The binder covered a mixed surface of strand, loop and helix on its target, an HTH luxR-type domain-containing protein from the Patescibacteria group. Strands formed one side of this site and an exposed helix face formed the other, with polar and hydrophobic side chains interspersed.

Target sequence: MIREIDRGEGGRTWYETVHGTSVRVTDSGSSLILTLQQLRILKLVLSHLKIREIARSLGIKPRSVQTSLYLAIEGNKELLGDIGEQRAFYLAVQAQIRGWLEDEFIYLMEEHLRAAKGKSN

Starting design, a 63-residue minibinder: GAEKAKAVIEEYLAKYPKARRRFERLTAGVEDKREIMLIAAQIVDELPDDDDVEFPFEKLRNQ

Predicted structure:
């Protein structure tokens, strides 16, 4: 299900619960598209946590964090343009500008995922 | 582009047969590389937490 959320100056935000197992969040221009797990990771990138610290905080392995960040970068290369360094941090800033890294927003996305899983059961 | 990226990801997912089948189903008829990469991200988020299988970062850089 696709829902529209107005998150201020960043334009309208859309989200979709994909097959009850993940959430995809995007803006109205599709300039940035991220999964919920990528948002959780980028929030910690914005807080300057290192890969191992992020992994420990989320209860996943460091390689899983690295893979998720790489796919976030590859899925949003047009937005990144010529940025050679700090690509993960730039994405985190872009997500924060859109309001996607706020605790309230993450909580809302988690609630939508939880509701979709319960409905599929 | 899209075809090579899909093949690289499918090779990586060979160790995860259920995930590979799901990836193939979700990417059937998809020609946009960006969409391929986003679907891959969703599939990878669902994988068992296993460090032994290395993601082929360099093969995808040439896309």
């Amino acid at each position: 299900m696709i829902r529209e959320i107005d998150r201020g100056e960043g334009g309208r935000t859309w989200y979709e619960t994909v097959h009850g197992t993940s959430v995809r969040v995007t803006d109205s221009g599709s300039s940035l598209i991220l999964t919920l797990q990528q948002l959780r990771i980028l929030k910690l990138v914005l807080s300057h946590l290192k890969i191992r610290e992020i992994a420990r905080s989320l209860g996943i392995k460091p390689r899983s964090v690295q893979t998720s960040l790489y796919l976030a970068i590859e899925g949003n290369k047009e937005l990144l343009g010529d940025i050679g360094e700090q690509r993960a941090f730039y994405l985190a800033v872009q997500a924060q500008i859109r309001g996607w890294l706020e605790d309230e927003f993450i909580y809302l996305m988690e609630e939508h995922l939880r509701a979709a899983k319960g409905k599929s059961n | 582009g899209a075809e090579k990226a899909k093949a690289v990801i499918e090779e990586y997912l060979a160790k995860y047969p259920k995930a590979r089948r799901r990836f193939e189903r979700l990417t059937a008829g998809v020609e946009d590389k960006r969409e391929i990469m986003l679907i891959a991200a969703q599939i990878v988020d669902e994988l068992p937490d296993d460090d032994d299988v290395e993601f082929p970062f360099e093969k995808l850089r040439n896309q």

All structures and outcomes here were computed predictions, and none was checked by experiment.

In the starting model, binder helix 3 lay across the site, meeting target R24, I33 and T35 on the strands and L71, E74 and G75 on the helix. Binder helix 2 reached target H19 and T21, while the loop after helix 3 and binder helix 4 followed the target from I60 to L71. Each mutant was compared with the incumbent, the best design at that point.

## Mutant 1: F55→Y

F55→Y in the binder was predicted to weaken binding to the target. F55, a loop residue, had rested against target T67, Y70 and L71. The tyrosine mutant could not be placed with confidence, so its contacts were unknown, though an added hydroxyl may have suited this largely nonpolar patch poorly. The starting design remained the incumbent.

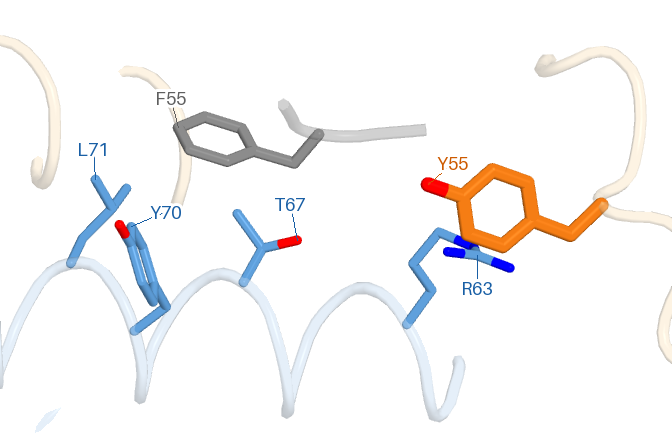
F55→Y laid onto the earlier design's pose, with the old side chain in gray, the new one in orange, and target R63, T67, Y70 and L71 in blue. Only one of the repeated predictions is pictured each time, with dashes for its possible hydrogen bonds; a bond that most other predictions lack is treated as absent in the text.

## Mutant 2: A41→I

In predicted binding, the A41→I mutant was severely impaired. A41, in binder helix 3, had set its methyl group against target L71. No reliable pose emerged with isoleucine, suggesting that a branched side chain did not fit where the two helices approached closely. Alanine stayed.

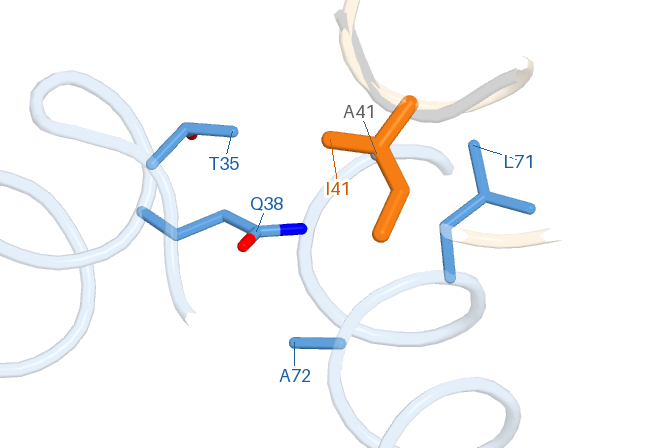
Binder A41→I with target T35, Q38, L71 and A72.

## Mutant 3: L26→F

With L26→F on the binder, computed affinity roughly matched the incumbent's. L26 in helix 2 had leaned on target H19. The phenylalanine found no consistent partner, and binder R22 also lost its contact with H19. That these losses cost so little suggested a minor role for this edge of the site. The substitution was not kept.

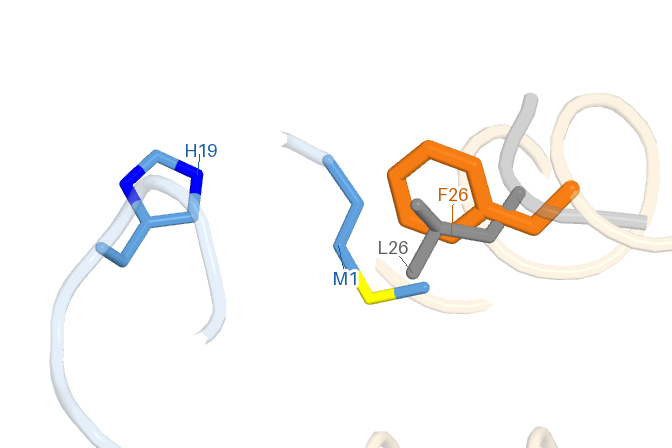
Binder L26→F with target M1 and H19.

## Mutant 4: D32→S

The D32→S mutant was expected to bind the target far more avidly than the incumbent. Neither residue at this loop position touched the target consistently, and packing was lost between binder R22 and target H19 and between binder Q42 and target V18. The contacts therefore did not explain the gain. Removing a negative charge or altering the turn into helix 3 may have helped indirectly. This mutant became the incumbent.

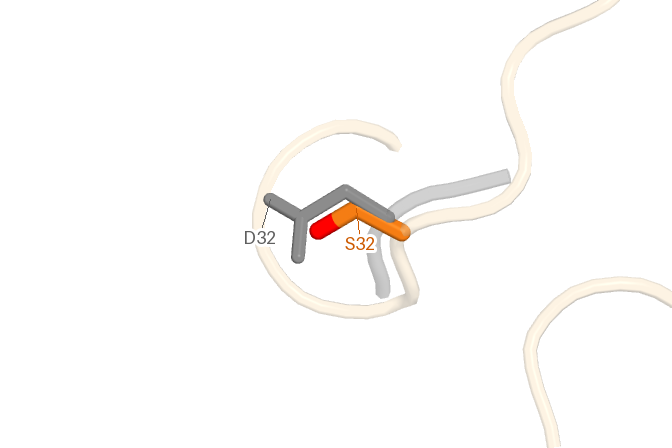
Binder D32→S, with no target residue near enough to be drawn.

## Mutant 5: R61→F

The binder bearing R61→F fell far short of the incumbent in predicted binding. R61 in helix 4 had only grazed target Y70. Phenylalanine packed against that ring, and binder Q42 regained target V18, so the contacts offered no reason for the decline. The arginine's charge or its preference for solvent may have mattered more than the added packing. R61 was retained.

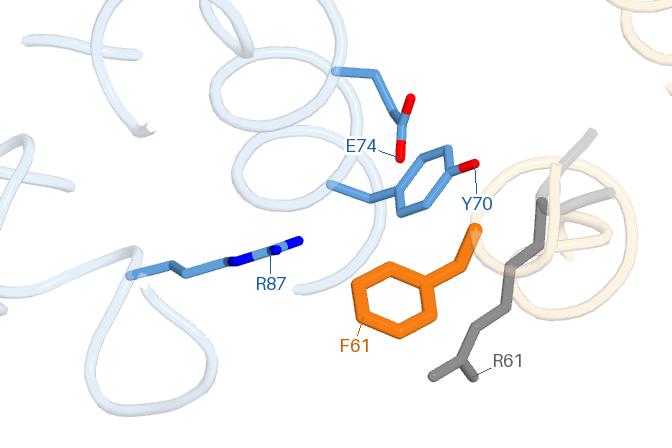
Binder R61→F with target Y70, E74 and R87.

## Mutant 6: V44→I

Given V44→I, modelled binding to the target stayed about level. At this helix 3 position, isoleucine lay against target L71 as valine had. Elsewhere, binder D49 gained a backbone hydrogen bond to target K61 and binder F57 reached target Q66, without evident benefit. The slightly longer side chain found no new partner itself, and the incumbent stood.

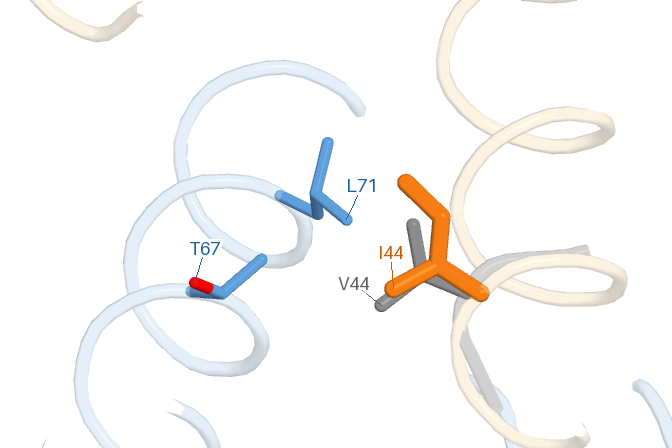
Binder V44→I with target T67 and L71.

## Mutant 7: L38→W

L38→W in the binder greatly weakened predicted binding. L38 in helix 3 had nestled among target R24, I33 and G75, where the strands met the helix. The tryptophan mutant gave no trustworthy pose. Its rigid double ring was probably too large for a space that leucine already filled, and it was discarded.

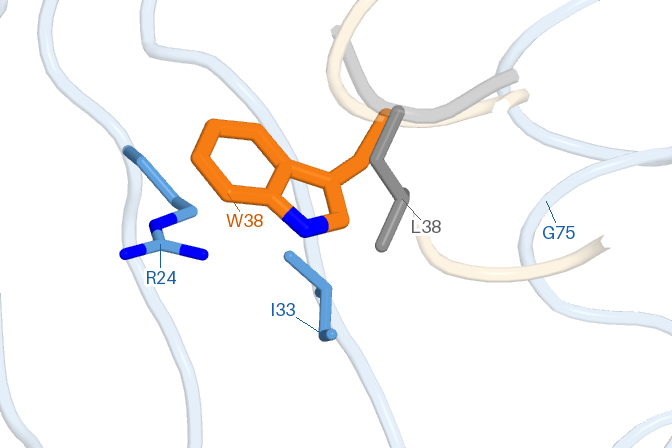
Binder L38→W with target R24, I33 and G75.

## Mutant 8: A41→M

Binding-wise, the A41→M mutant was predicted to be strongly impaired. Methionine kept alanine's contact with target L71 and extended to T35, and binder D49 gained a backbone hydrogen bond to target K61. However, binder R34 lost its packing against target G75 and its hydrogen bond to N76, and binder Q42 parted from target S22. The added bulk appeared to unseat other parts of helix 3, consistent with the isoleucine result. A41 was kept.

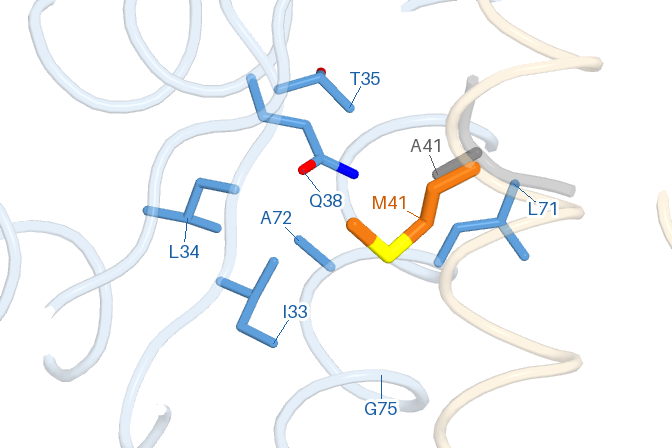
Binder A41→M with target residues including I33, T35, L71 and G75.

## Mutant 9: D45→S

With D45→S on the binder, computed affinity decreased sharply relative to the incumbent. D45 in helix 3 had hydrogen-bonded to target T35 and rested against Q37. Serine preserved only the Q37 contact. Binder Q42 also lost its hydrogen bond to target R24, although binder D49 gained a backbone bond to target K61. Serine was probably too short to replace the carboxylate as a partner for T35, and it was rejected.

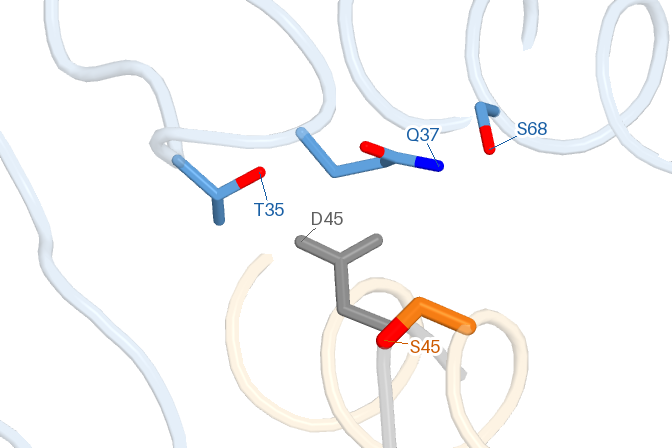
Binder D45→S with target T35, Q37 and S68.

## Mutant 10: A41→I

The A41→I mutant, now built on the incumbent carrying S32, was expected to bind far less avidly. Alanine had again sat against target L71, and isoleucine again left the complex without a dependable pose. The altered loop apparently did nothing to relieve crowding at binder position 41. The incumbent was unchanged.

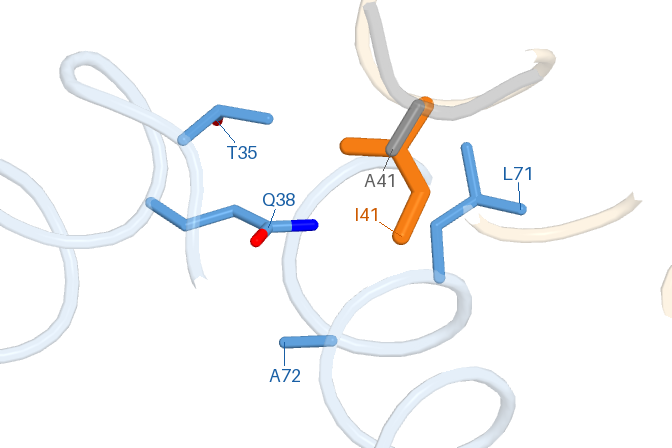
Binder A41→I laid onto the earlier design's pose, with target T35, Q38, L71 and A72.

## Mutant 11: R34→L

The binder bearing R34→L underperformed the incumbent by a wide margin in the prediction. R34, early in helix 3, had hydrogen-bonded to target N76 and to the backbone of S30 and G75, while lying along I33 and G75. The leucine mutant could not be positioned reliably. Leucine offers a hydrophobic surface but no side-chain hydrogen-bond donor, so the loss of those polar links was a likely cause. Arginine stayed.

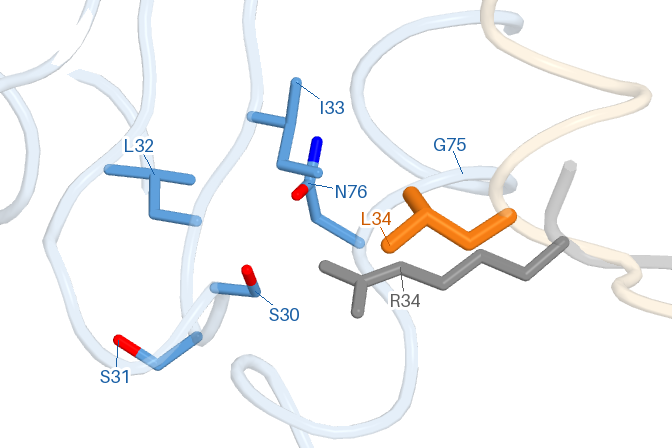
Binder R34→L with target residues including S30, I33, G75 and N76.

## Mutant 12: K33→R

Given K33→R, predicted binding to the target rose. K33, at the start of helix 3, had made only glancing contact with target E74, whereas arginine formed a salt bridge with it. Binder Q42 also recovered its packing against target V18. Since the charge was unchanged, arginine's longer reach and broad guanidinium group plausibly made the difference. The new incumbent carried D32→S + K33→R.

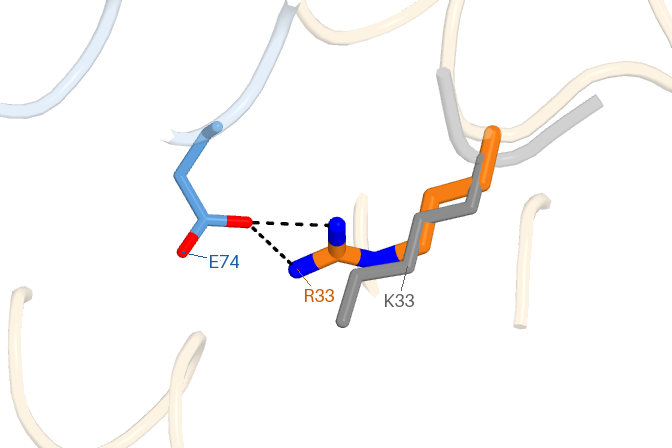
Binder K33→R with target E74.

## Mutant 13: V44→Y

V44→Y in the binder strengthened modelled binding. Valine had touched only target L71. Tyrosine kept that contact and extended along the target helix to T67 and S64, and binder D45 gained a hydrogen bond to the backbone of target Q37. The ring seemed to cover surface that neither valine nor isoleucine could reach. The incumbent became D32→S + K33→R + V44→Y.

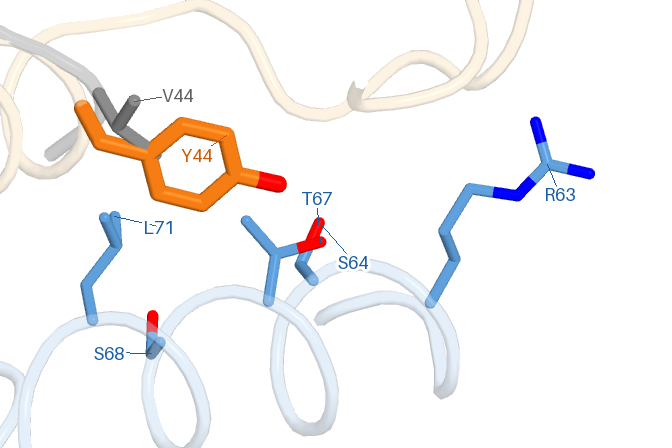
Binder V44→Y with target R63, S64, T67, S68 and L71.

## Mutant 14: F55→Y

In predicted binding, the F55→Y mutant of this incumbent was severely impaired. This time the contacts could be read: tyrosine stayed on target T67 but lost phenylalanine's packing against Y70 and L71. Binder D45 also lost its bond to the backbone of target Q37. New packing of binder L38 against target R24 and a backbone hydrogen bond from binder F57 to target Y70 did not compensate. Accommodating the hydroxyl may have drawn the ring off its hydrophobic patch. F55 was retained.

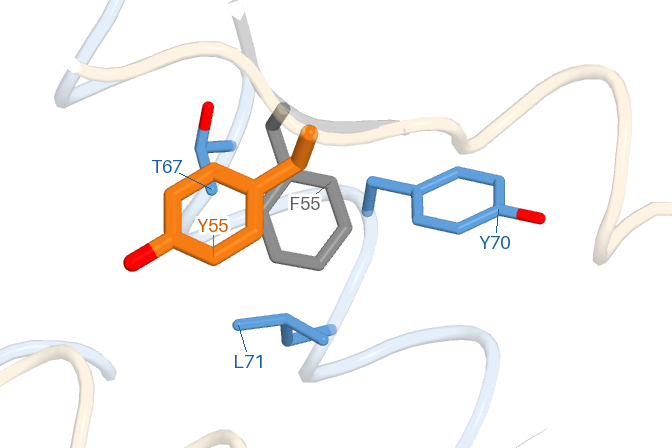
Binder F55→Y with target T67, Y70 and L71.

## Mutant 15: D50→M

With D50→M on the binder, computed affinity decreased relative to the incumbent. D50, in the loop after helix 3, had just brushed target K61, and methionine made no lasting contact. Binder L26 also lost target H19, and binder F57 lost target Q66. The aspartate may have contributed through attraction to the nearby lysine, which does not require close packing. The substitution was dropped.

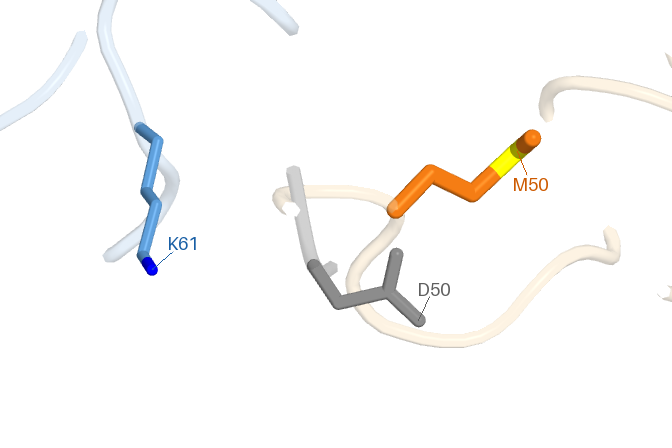
Binder D50→M with target K61.

## Mutant 16: L26→A

The L26→A mutant was expected to bind much as the incumbent did. Alanine gave up leucine's packing against target V18 and H19, and binder Y44 lost touch with target S64. Both a larger and a smaller residue had now shed the contacts of position 26 at no clear cost, implying that they added little. The incumbent kept leucine.

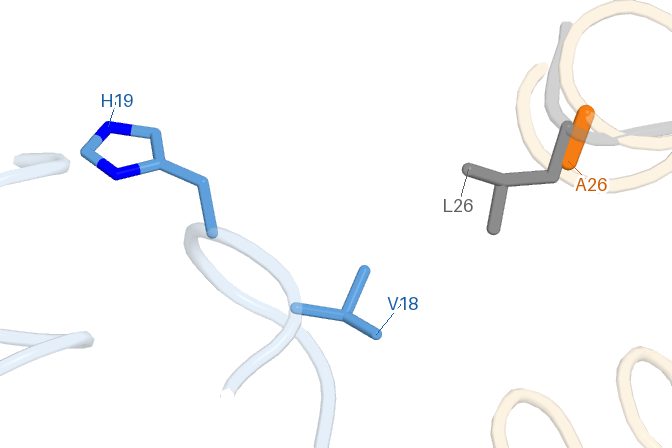
Binder L26→A with target V18 and H19.

## Mutant 17: F57→P

The binder bearing F57→P was predicted to perform far below the incumbent. F57 in helix 4 had covered target Q66, T67 and Y70, and proline held none of them. Binder P56 came against target Y70, but binder L60 left it. Binder D45 lost its bond to the backbone of target Q37, and binder E46 its packing against target T21. Losing the ring was a likely cause, though proline's constraint on the backbone may also have contributed. F57 stayed.

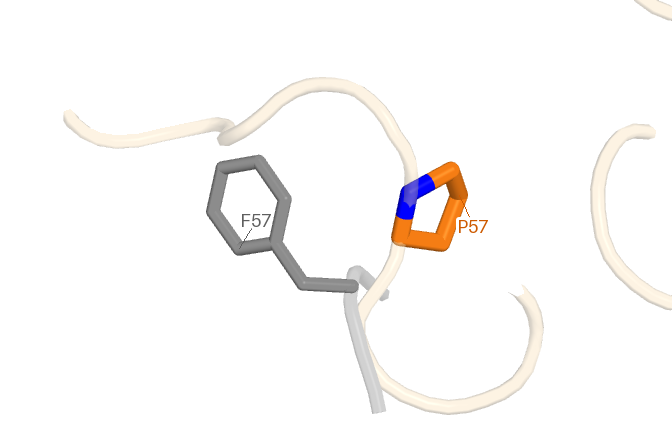
F57→P with the old binder laid onto the new pose and no target residue close enough to draw.

## Mutant 18: R34→G

Given R34→G, modelled binding to the target dropped steeply. Arginine's hydrogen bonds to the backbone of target S30 and G75 disappeared along with its packing, leaving glycine in marginal contact with E74 and G75. Hydrogen bonds from binder Q42 to target R24 and from binder D45 to the backbone of target Q37 went too. Glycine may have loosened helix 3, but leucine had also fared poorly, pointing to the missing arginine side chain as the shared cause. R34 was kept.

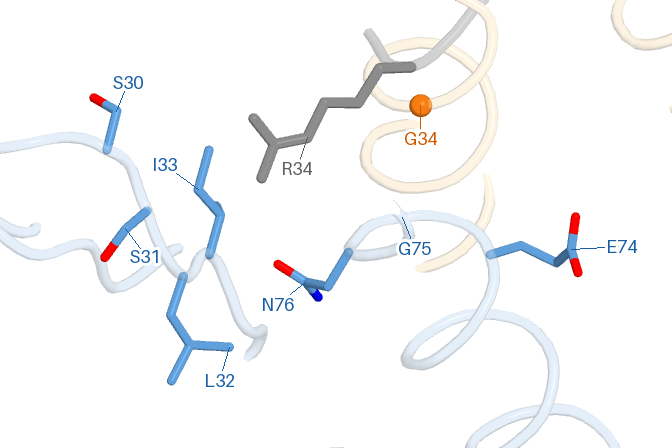
Binder R34→G with target residues including S30, I33, E74 and G75.

## Mutant 19: R22→K

R22→K in the binder left predicted binding essentially as it was. R22 in helix 2 had hydrogen-bonded to target T21, while lysine only skimmed V18, H19 and T21. That bond appeared dispensable, at least with the positive charge preserved. The substitution was not adopted.

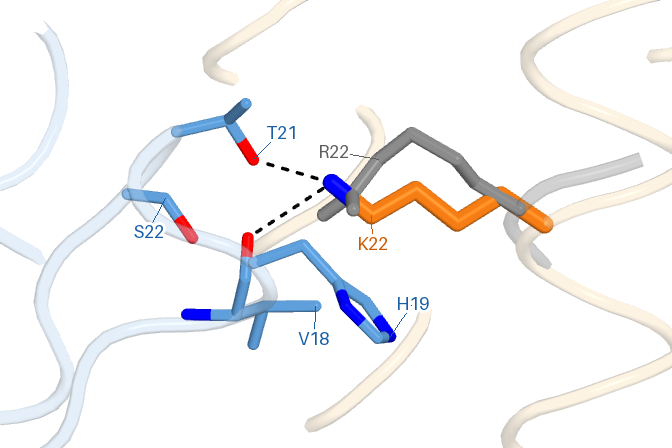
Binder R22→K with target V18, H19, T21 and S22.

## The resulting design

The best design overall carried D32→S + K33→R + V44→Y. Its predicted binding was far better than that of the starting design, and its interface was modelled with confidence.

Final sequence: GAEKAKAVIEEYLAKYPKARRRFERLTAGVESRREIMLIAAQIYDELPDDDDVEFPFEKLRNQ

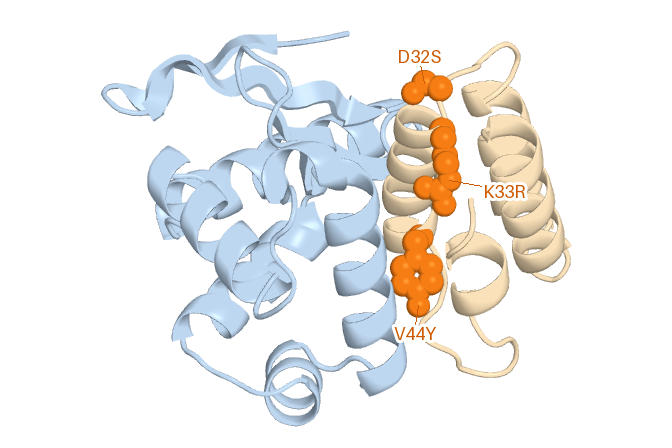
The whole final complex, with the target in pale blue, the binder in pale orange, and side chains that differ from the start as orange spheres.

## What the predictions favored

Binder helix 3 appeared to carry much of the interface. The predictions favored arginine at position 34, able to donate hydrogen bonds to the target backbone at S30 and G75, and aspartate at 45, bonded to target T35. Arginine at 33 was preferred to lysine opposite target E74. The favored size varied along the helix: alanine at 41 against target L71, leucine rather than tryptophan at 38 against target I33 and G75, and a larger tyrosine at 44, where there seemed to be room to extend toward target S64 and T67.

Beyond that helix, the predictions favored phenylalanines at binder positions 55 and 57, covering the target helix around T67 and Y70. They also favored serine at 32, aspartate at 50 and arginine at 61, although these made little or no direct contact and the reasons remained uncertain. Positions 22 and 26 in binder helix 2 tolerated the substitutions tried but yielded no gain.

The changes to avoid, by these predictions, were added bulk at binder positions 38 and 41, loss of the charged hydrogen-bonding groups at 34 and 45, a hydroxyl on the ring at 55, and proline at 57. Exchanging the peripheral charges at 50 and 61 for hydrophobic residues was also disfavored. Extra packing alone was a poor guide, since methionine at 41 and phenylalanine at 61 each touched more of the target while predicted binding fell sharply.